# Editing a nanobody against the FRMPD2 KIND domain

The target is the KIND domain of mouse FERM and PDZ domain-containing protein 2.

Target sequence: VTLASALQVRGEALSEEEIWSLLSLAAERLLEDLRNDSSDYVVCPWSLLLSAAGGLSFQDHVSHIEAAPFKAPELLQGSNEEGQPDASQMHVYSLGMTLYWSAGFRVPPNQPLQLQEPVHSLLLAMCEDQPRRRQPLQAVLEACRIHQEEVAVYPAPASLHISRLVGLVLGTISEVERRVVEE

Starting nanobody, numbered sequentially along the chain: QVQLVESGGGLVQPGGSLRLSCAASGRTIYLSAINWVRQPPGKGLEWVSGIRMLNGGTVYADSVEGRFTIIRDNDKKMVYLQMTSLKTEDTAVYYCAKDKEFYSPGRLDFDSEGQGTQVTVSS

Computed backbone of the complex, before any changes:
Amino acid sequence: VTLASALQVRGEALSEEEIWSLLSLAAERLLEDLRNDSSDYVVCPWSLLLSAAGGLSFQDHVSHIEAAPFKAPELLQGSNEEGQPDASQMHVYSLGMTLYWSAGFRVPPNQPLQLQEPVHSLLLAMCEDQPRRRQPLQAVLEACRIHQEEVAVYPAPASLHISRLVGLVLGTISEVERRVVEE
Amino acid sequence: QVQLVESGGGLVQPGGSLRLSCAASGRTIYLSAINWVRQPPGKGLEWVSGIRMLNGGTVYADSVEGRFTIIRDNDKKMVYLQMTSLKTEDTAVYYCAKDKEFYSPGRLDFDSEGQGTQVTVSS
Repeated sequence: VTLASALQVRGEALSEEEIWSLLSLAAERLLEDLRNDSSDYVVCPWSLLLSAAGGLSFQDHVSHIEAAPFKAPELLQGSNEEGQPDASQMHVYSLGMTLYWSAGFRVPPNQPLQLQEPVHSLLLAMCEDQPRRRQPLQAVLEACRIHQEEVAVYPAPASLHISRLVGLVLGTISEVERRVVEE
Repeated sequence: QVQLVESGGGLVQPGGSLRLSCAASGRTIYLSAINWVRQPPGKGLEWVSGIRMLNGGTVYADSVEGRFTIIRDNDKKMVYLQMTSLKTEDTAVYYCAKDKEFYSPGRLDFDSEGQGTQVTVSS
């Protein structure tokens, strides 16, 4: 399922633990795809795929009309200001925006987002307009590793949080399909 | 930095409709909330409505709920206020204003705001 569909079915924003889990798995997958020259996509809530096994991947054919907020500014402005865009830095921006979107999903504007430090500052650093000011992907992974060490009293792998989310979503979809068949 | 420009104000009769526009330029606004605030004649600022730009979450003051609709268009960097069932009490200068990067509605201490557009509801 897409991240967007999972949140739509669940009806509430990602928790901070879910954000750290997605950040870790997405950053690892981005590094792998960049190394394999297979990262020709825009990270957004509709391109980010979650599996019941707790896996994460990206798809490259998304037709959602609101993809513009997730594209790095240098992509939209072209390369005349900074030379050729760096794919790693564009993906960091898109991932930061995607997780910020997820933290705000259905949060009323008169309420603060439930993001604490250091994840809040990390996401903002990923969303810097200038690529040179953005947190690089390796530093994002290092921040995830440090967080995992700090909370490892009850270690749960990032894939478990994803599996729980996808399991809830698939359970809801199956219930709807069962009711339709009974009619 | 972000620059905001309001437009669409005018004179309208009670019960009428009007649509205000807020054009944003400059730095990316997607992490922000955009608000409409108004200043009735001889009174202080009154918050009207807000929208979280990235995901579209909206909130309204009780006095306008059901009559006003805030709308965003991220592709055009526009925010609109669709006003219907207008009352004489809605007469004010209307401003659009950007909140800090972390949305904090209900506060009138905004990072940026426009020059305002006059709405007059009079028979």

All structures and binding effects here are computed predictions, not measurements.

## Mutant 1: Ile51Phe

Binder Ile51 only grazes target Pro109. Should Ile51Phe be made, recognition of the target is predicted to deteriorate.

The ring also just grazes Pro109. Binder Arg27 gains contacts, but Leu54 leaves target Pro69 and Tyr100, and Arg72 loses its salt bridge to target Glu66. The extra bulk may disturb nearby packing. The starting design remains the current lead.

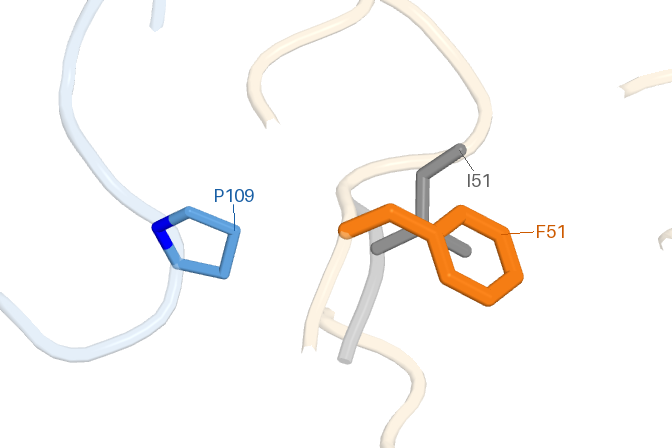
Ile51Phe beside target Pro109, with the old side chain gray, the new one orange and the target blue. Only one of the repeated predictions is pictured each time, with dashes for its possible hydrogen bonds; the text goes by what most predictions agree on, which may be fewer bonds.

## Mutant 2: Phe102His

Binder Phe102 rests against target Tyr100, His120 and Leu124. Computed for Phe102His: slightly tighter binding.

Histidine merely brushes Tyr100 and His120. Elsewhere, binder Thr28 adds a backbone hydrogen bond to target Asp129 and binder Leu31 reaches target Cys127, though the salt bridge to Glu66 goes. The small benefit may therefore be indirect. This becomes the current lead.

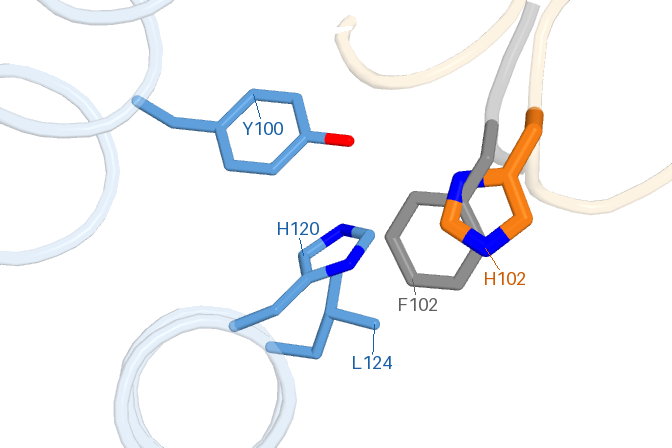
Phe102His with target Tyr100, His120 and Leu124.

## Mutant 3: His102Tyr

Binder His102 lightly touches target Tyr100 and His120. The likely effect of His102Tyr is that binding gets weaker.

Tyrosine settles against target Pro112 instead. Binder Arg52 loses its hydrogen bond to the target Val107 backbone, and binder Leu54 leaves target Met97. Fitting the larger ring here may cost contacts elsewhere. His102 stays.

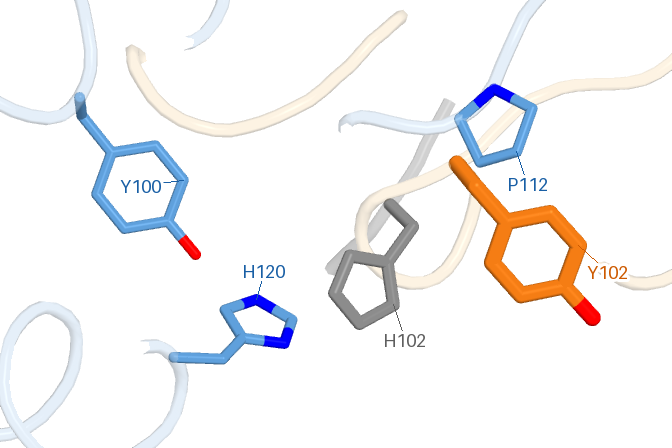
His102Tyr with target Tyr100, Pro112 and His120.

## Mutant 4: Gly26His, Asn55Gln, His102Leu, Tyr103Trp

In the binder, Gly26 has no lasting partner, Asn55 hydrogen-bonds to the target Gly104 backbone, His102 skims target Tyr100 and His120, and Tyr103 lies against target Pro112. Where these edits are made, predicted affinity is roughly preserved.

Gln55 bonds to the backbone of target Tyr100 and Trp101, Leu102 meets target Pro112, and Trp103 engages target Pro109 and Asn110. His26 hardly reaches target Asp129, which loses its hydrogen bonds to binder Thr28. Gains and losses plausibly cancel, and nothing is kept.

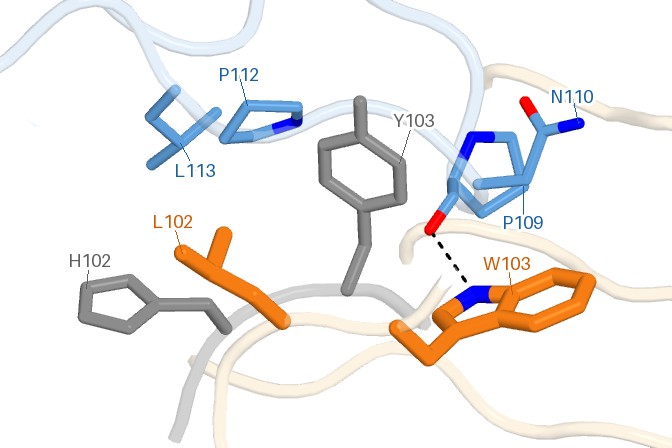
Tyr103Trp and His102Leu near target Pro109, Asn110 and Pro112, with the old binder overlaid on the new pose.

## Mutant 5: Thr28Gly

Binder Thr28 hydrogen-bonds to target Asp129 through both side chain and backbone. Thr28Gly is predicted to give a looser binder than the current lead, though with some doubt.

Glycine retains only a faint touch on Asp129. Removing the hydroxyl and freeing the backbone could explain the lost bonds. Thr28 stays.

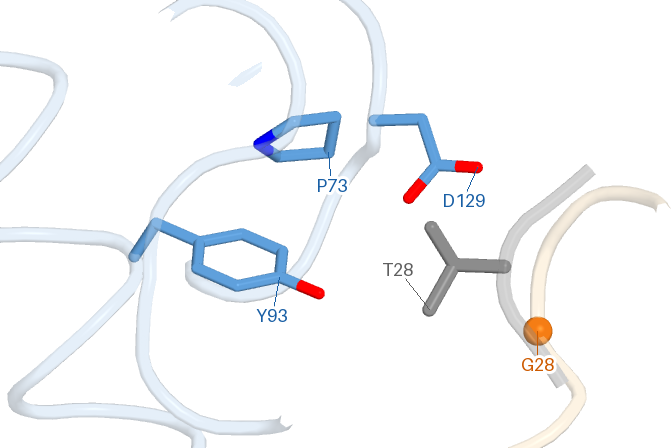
Thr28Gly with target Pro73, Tyr93 and Asp129.

## Mutant 6: Thr28Gly, Asn55Asp, His102Tyr, Ser104Val

Binder Thr28 bonds to target Asp129 and Asn55 to target Gly104. Binder His102 skims target Tyr100 and His120, while Ser104 has no regular partner. Should these edits be made, recognition is expected to improve.

Tyr102 now sits against target Tyr100 and Leu113, and Val104 forms a backbone-to-backbone hydrogen bond with target Pro109. Gly28 keeps the backbone bond to Asp129, while Asp55 only brushes target Trp101 and Gly104.

Alone, His102Tyr is unfavorable and Thr28Gly probably so, which points to context. Branched valine may shape the loop so that tyrosine fits, but no mutant isolates that effect. All four edits enter the current lead.

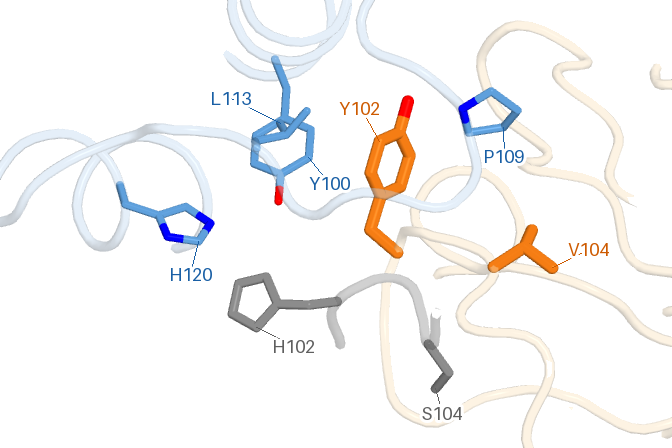
His102Tyr and Ser104Val with target Tyr100, Pro109, Leu113 and His120.

## Mutant 7: Arg107Thr

Binder Arg107 makes no persistent contact with the target. Computed for Arg107Thr: much weaker binding.

Threonine makes none either, yet binder Tyr102, Val59 and Arg52 lose contacts with target Tyr100, Pro109 and Pro108, respectively. Arginine may support the binding loop from within the nanobody, although the contacts do not establish this. Arg107 stays.

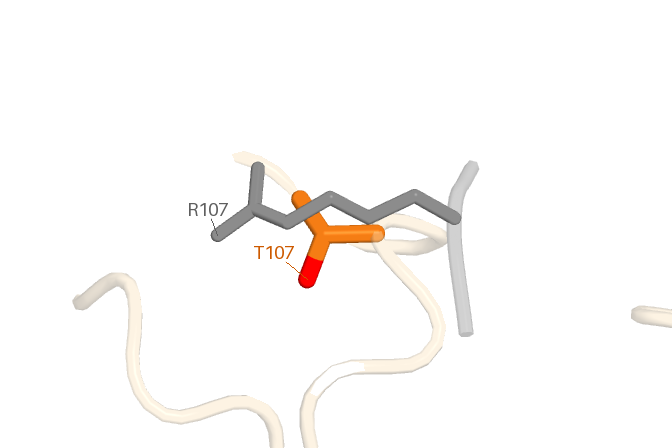
Arg107Thr, with the old binder overlaid on the new pose and no target residue close enough to draw.

## Mutant 8: Thr58Ala

Binder Thr58 has only a glancing contact with target Pro109. The likely effect of Thr58Ala is that binding gets neither stronger nor weaker.

Alanine touches Pro109 just as lightly, suggesting that the threonine hydroxyl contributes little. The current lead is unchanged.

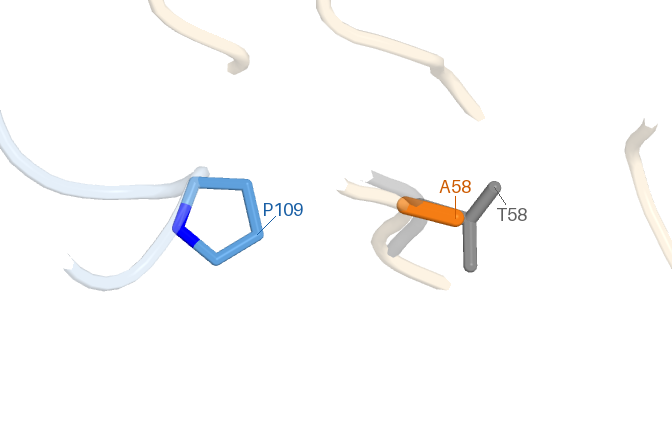
Thr58Ala beside target Pro109.

## Mutant 9: Tyr102Phe

Binder Tyr102 nestles against target Tyr100 and Leu113. Where Tyr102Phe is made, predicted affinity falls sharply.

Phenylalanine keeps those partners and adds target His120, but binder Arg52 and Val59 lose contacts along the target's Pro108 to Asn110 stretch. Only a hydroxyl has been removed, so it may help position the binder, though no modelled hydrogen bond from it explains so large a drop. Tyr102 stays.

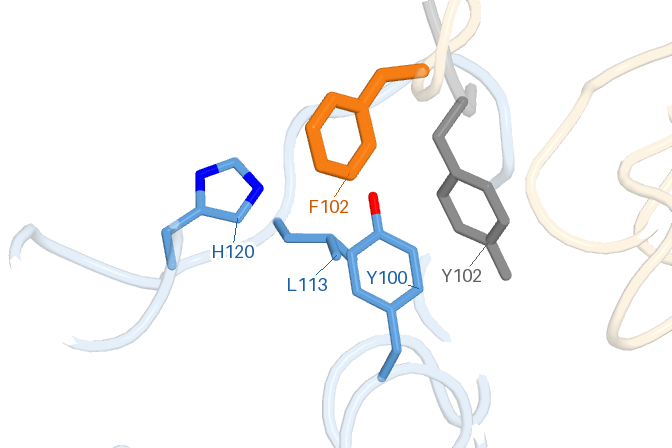
Tyr102Phe with target Tyr100, Leu113 and His120.

## Mutant 10: Tyr30Phe, Tyr102Phe, Tyr103Phe, Val104Ser

Binder Tyr30 touches target Pro69, Tyr102 meets target Tyr100 and Leu113, Tyr103 covers target Asn110 to Pro112, and Val104 bonds to target Pro109. These edits likely make a far looser binder than the current lead.

The predicted placement is too uncertain to read new contacts from. Tyr102Phe is costly alone and may contribute, but the other edits cannot be judged separately. None is kept.

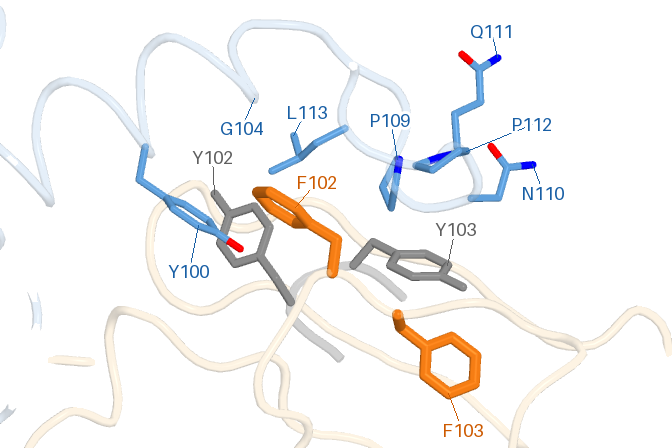
Tyr102Phe and Tyr103Phe with target Tyr100, Gly104 and Pro109 through Leu113.

## Mutant 11: Tyr30Phe, Asp55Asn, Tyr102Phe, Tyr103Thr

The three binder tyrosines start with the partners just described, and Asp55 grazes target Trp101 and Gly104. Should these edits be made, recognition is predicted to deteriorate greatly.

The binder shifts position. Phe30 still meets target Pro69, Asn55 bonds to the target Gly104 backbone, and Thr103 bonds to that of target Leu113. However, Phe102 is left with faint contacts, and binder Gly28 and Val104 lose their backbone bonds. Changing both neighboring tyrosines may unseat their loop. The current lead stands.

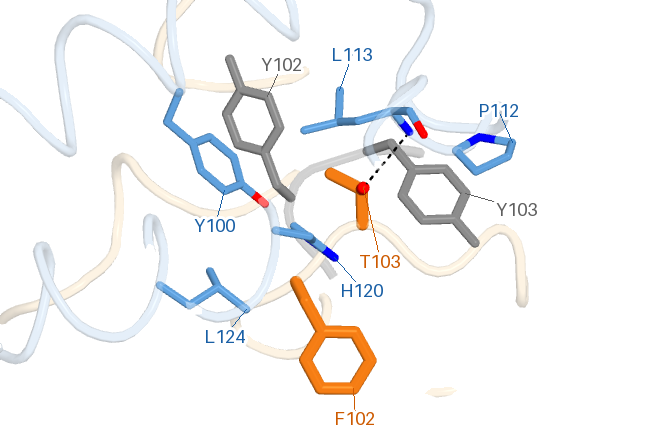
Tyr103Thr and Tyr102Phe near target Tyr100, Pro112 and Leu113, with the old binder overlaid on the new pose.

## Mutant 12: Val104Tyr

Binder Val104 pairs its backbone with that of target Pro109. Computed for Val104Tyr: much weaker binding.

The new ring contacts target Tyr100, Pro109 and Leu113, and its backbone bonds to target Asn110 and Gln111. Meanwhile, binder Tyr102 loses target Tyr100 and Leu31 loses target Cys127. The large side chain may compete with Tyr102 for the same surface, gaining contacts at its neighbor's expense. Val104 stays.

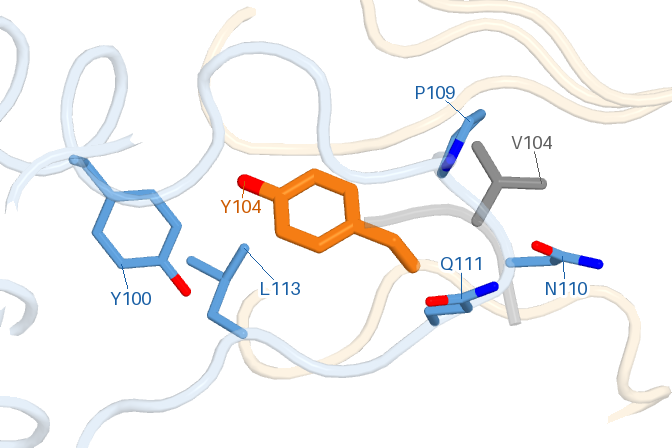
Val104Tyr near target Tyr100, Pro109, Asn110, Gln111 and Leu113, with the old binder overlaid on the new pose.

## Mutant 13: Pro105Ser

Binder Pro105 has no stable target partner in the current lead. The likely effect of Pro105Ser is that binding gets stronger.

Serine has none either. Binder Arg27 gains contacts with target Pro73 and the Asp129 backbone, but these also appear in mutants that bring no benefit. Releasing proline's backbone constraint may let the loop settle more comfortably. The edit joins the current lead.

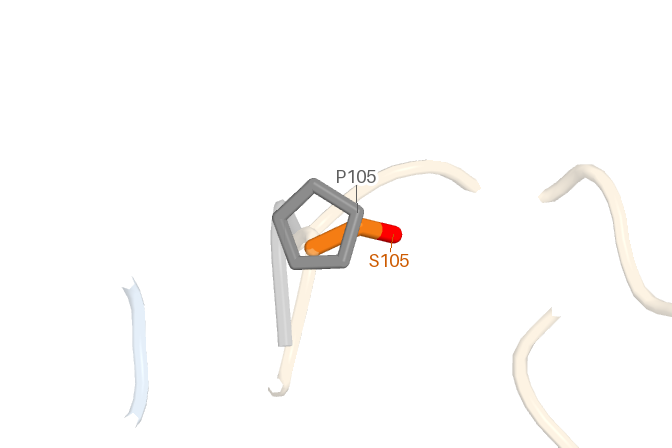
Pro105Ser, with no target residue near enough to draw.

## Mutant 14: Tyr30Val, Leu54Tyr, Gly57Tyr, Tyr102Leu

Binder Leu54 sits among target Phe70, Met97, Tyr100 and Trp101. Binder Tyr30 touches target Pro69, Gly57 grazes target Pro109, and Tyr102 meets target Tyr100 and Leu113. Where these edits are made, modelled affinity drops steeply.

Tyr54 retains only target Tyr100 and Trp101, Val30 moves to target Met97, and Leu102 moves to target Leu124. Tyr57 gains target Arg106, Val107 and Pro109. Disrupted hydrophobic packing is a plausible cause, though no single edit can be blamed. None is kept.

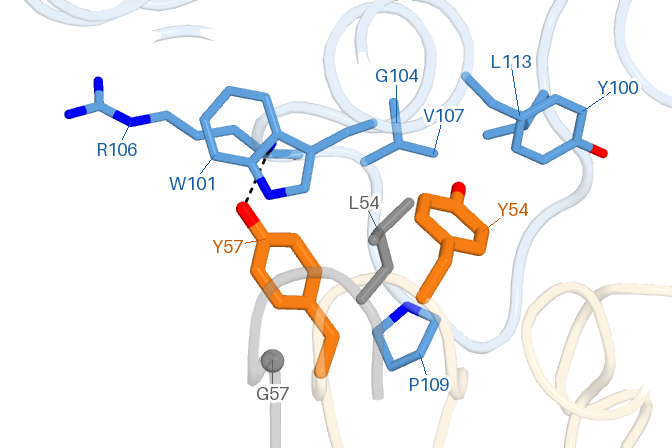
Leu54Tyr and Gly57Tyr with target Tyr100, Trp101, Arg106, Val107 and Pro109.

## Mutant 15: Gly57Tyr

Binder Gly57 just brushes target Pro109. Gly57Tyr alone likely makes the binder neither tighter nor looser than the current lead.

Tyrosine lies against target Arg106 and Pro109 and bonds to the Arg106 backbone. Binder Arg52 loses its bond to target Pro108 and Val59 leaves target Pro109, apparently an even trade. This suggests that the previous mutant's drop involves its other edits. Gly57 stays.

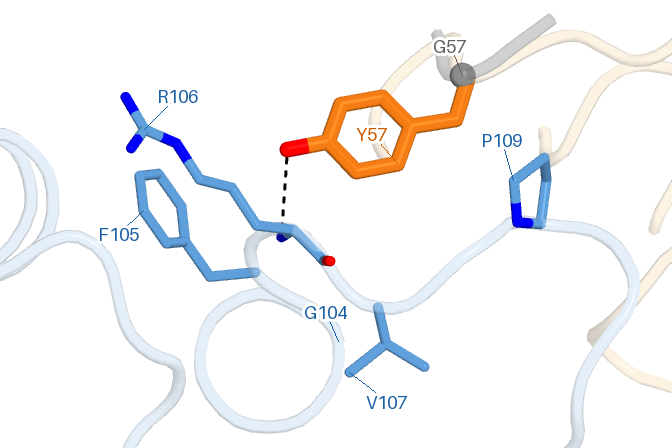
Gly57Tyr with target Gly104 through Val107 and Pro109.

## The final design and what the target wants

Mutant 13 is the best overall, with far better predicted binding than the start. It carries Thr28Gly, Asn55Asp, Phe102Tyr, Ser104Val and Pro105Ser.

Final sequence: QVQLVESGGGLVQPGGSLRLSCAASGRGIYLSAINWVRQPPGKGLEWVSGIRMLDGGTVYADSVEGRFTIIRDNDKKMVYLQMTSLKTEDTAVYYCAKDKEYYVSGRLDFDSEGQGTQVTVSS

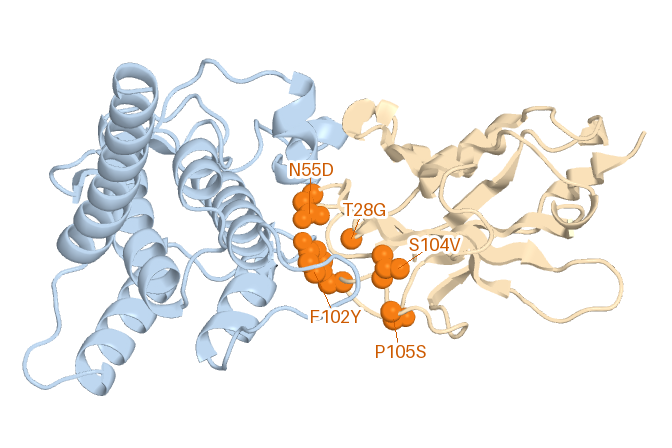
The final complex, with the target pale blue, the binder pale orange and side chains that differ from the start as orange spheres.

The predictions favor a binder that covers the target's hydrophobic helical surface and grips the adjoining loop. Aliphatic binder Leu31 and Leu54 cover target Met97 and Tyr100, while binder Arg52 donates hydrogen bonds to the backbone of target Gly104, Val107 and Pro108. Binder Tyr30 rests on target Pro69, and Arg27 reaches target Pro73, Gln77 and Asp129.

In the binder's long loop, the favored combination is Tyr102 against target Tyr100 and Leu113, an aromatic residue at 103, compact valine at 104, serine at 105 and arginine at 107. Tyrosine at 102 depends on its context, and positions 105 and 107 matter without lasting target contact.

In this background, the predictions argue against phenylalanine at binder position 102, bulky tyrosine at 104 and threonine at 107. Tyrosine at 57 and alanine at 58 are tolerated but add nothing. Judge each new contact alongside those it displaces.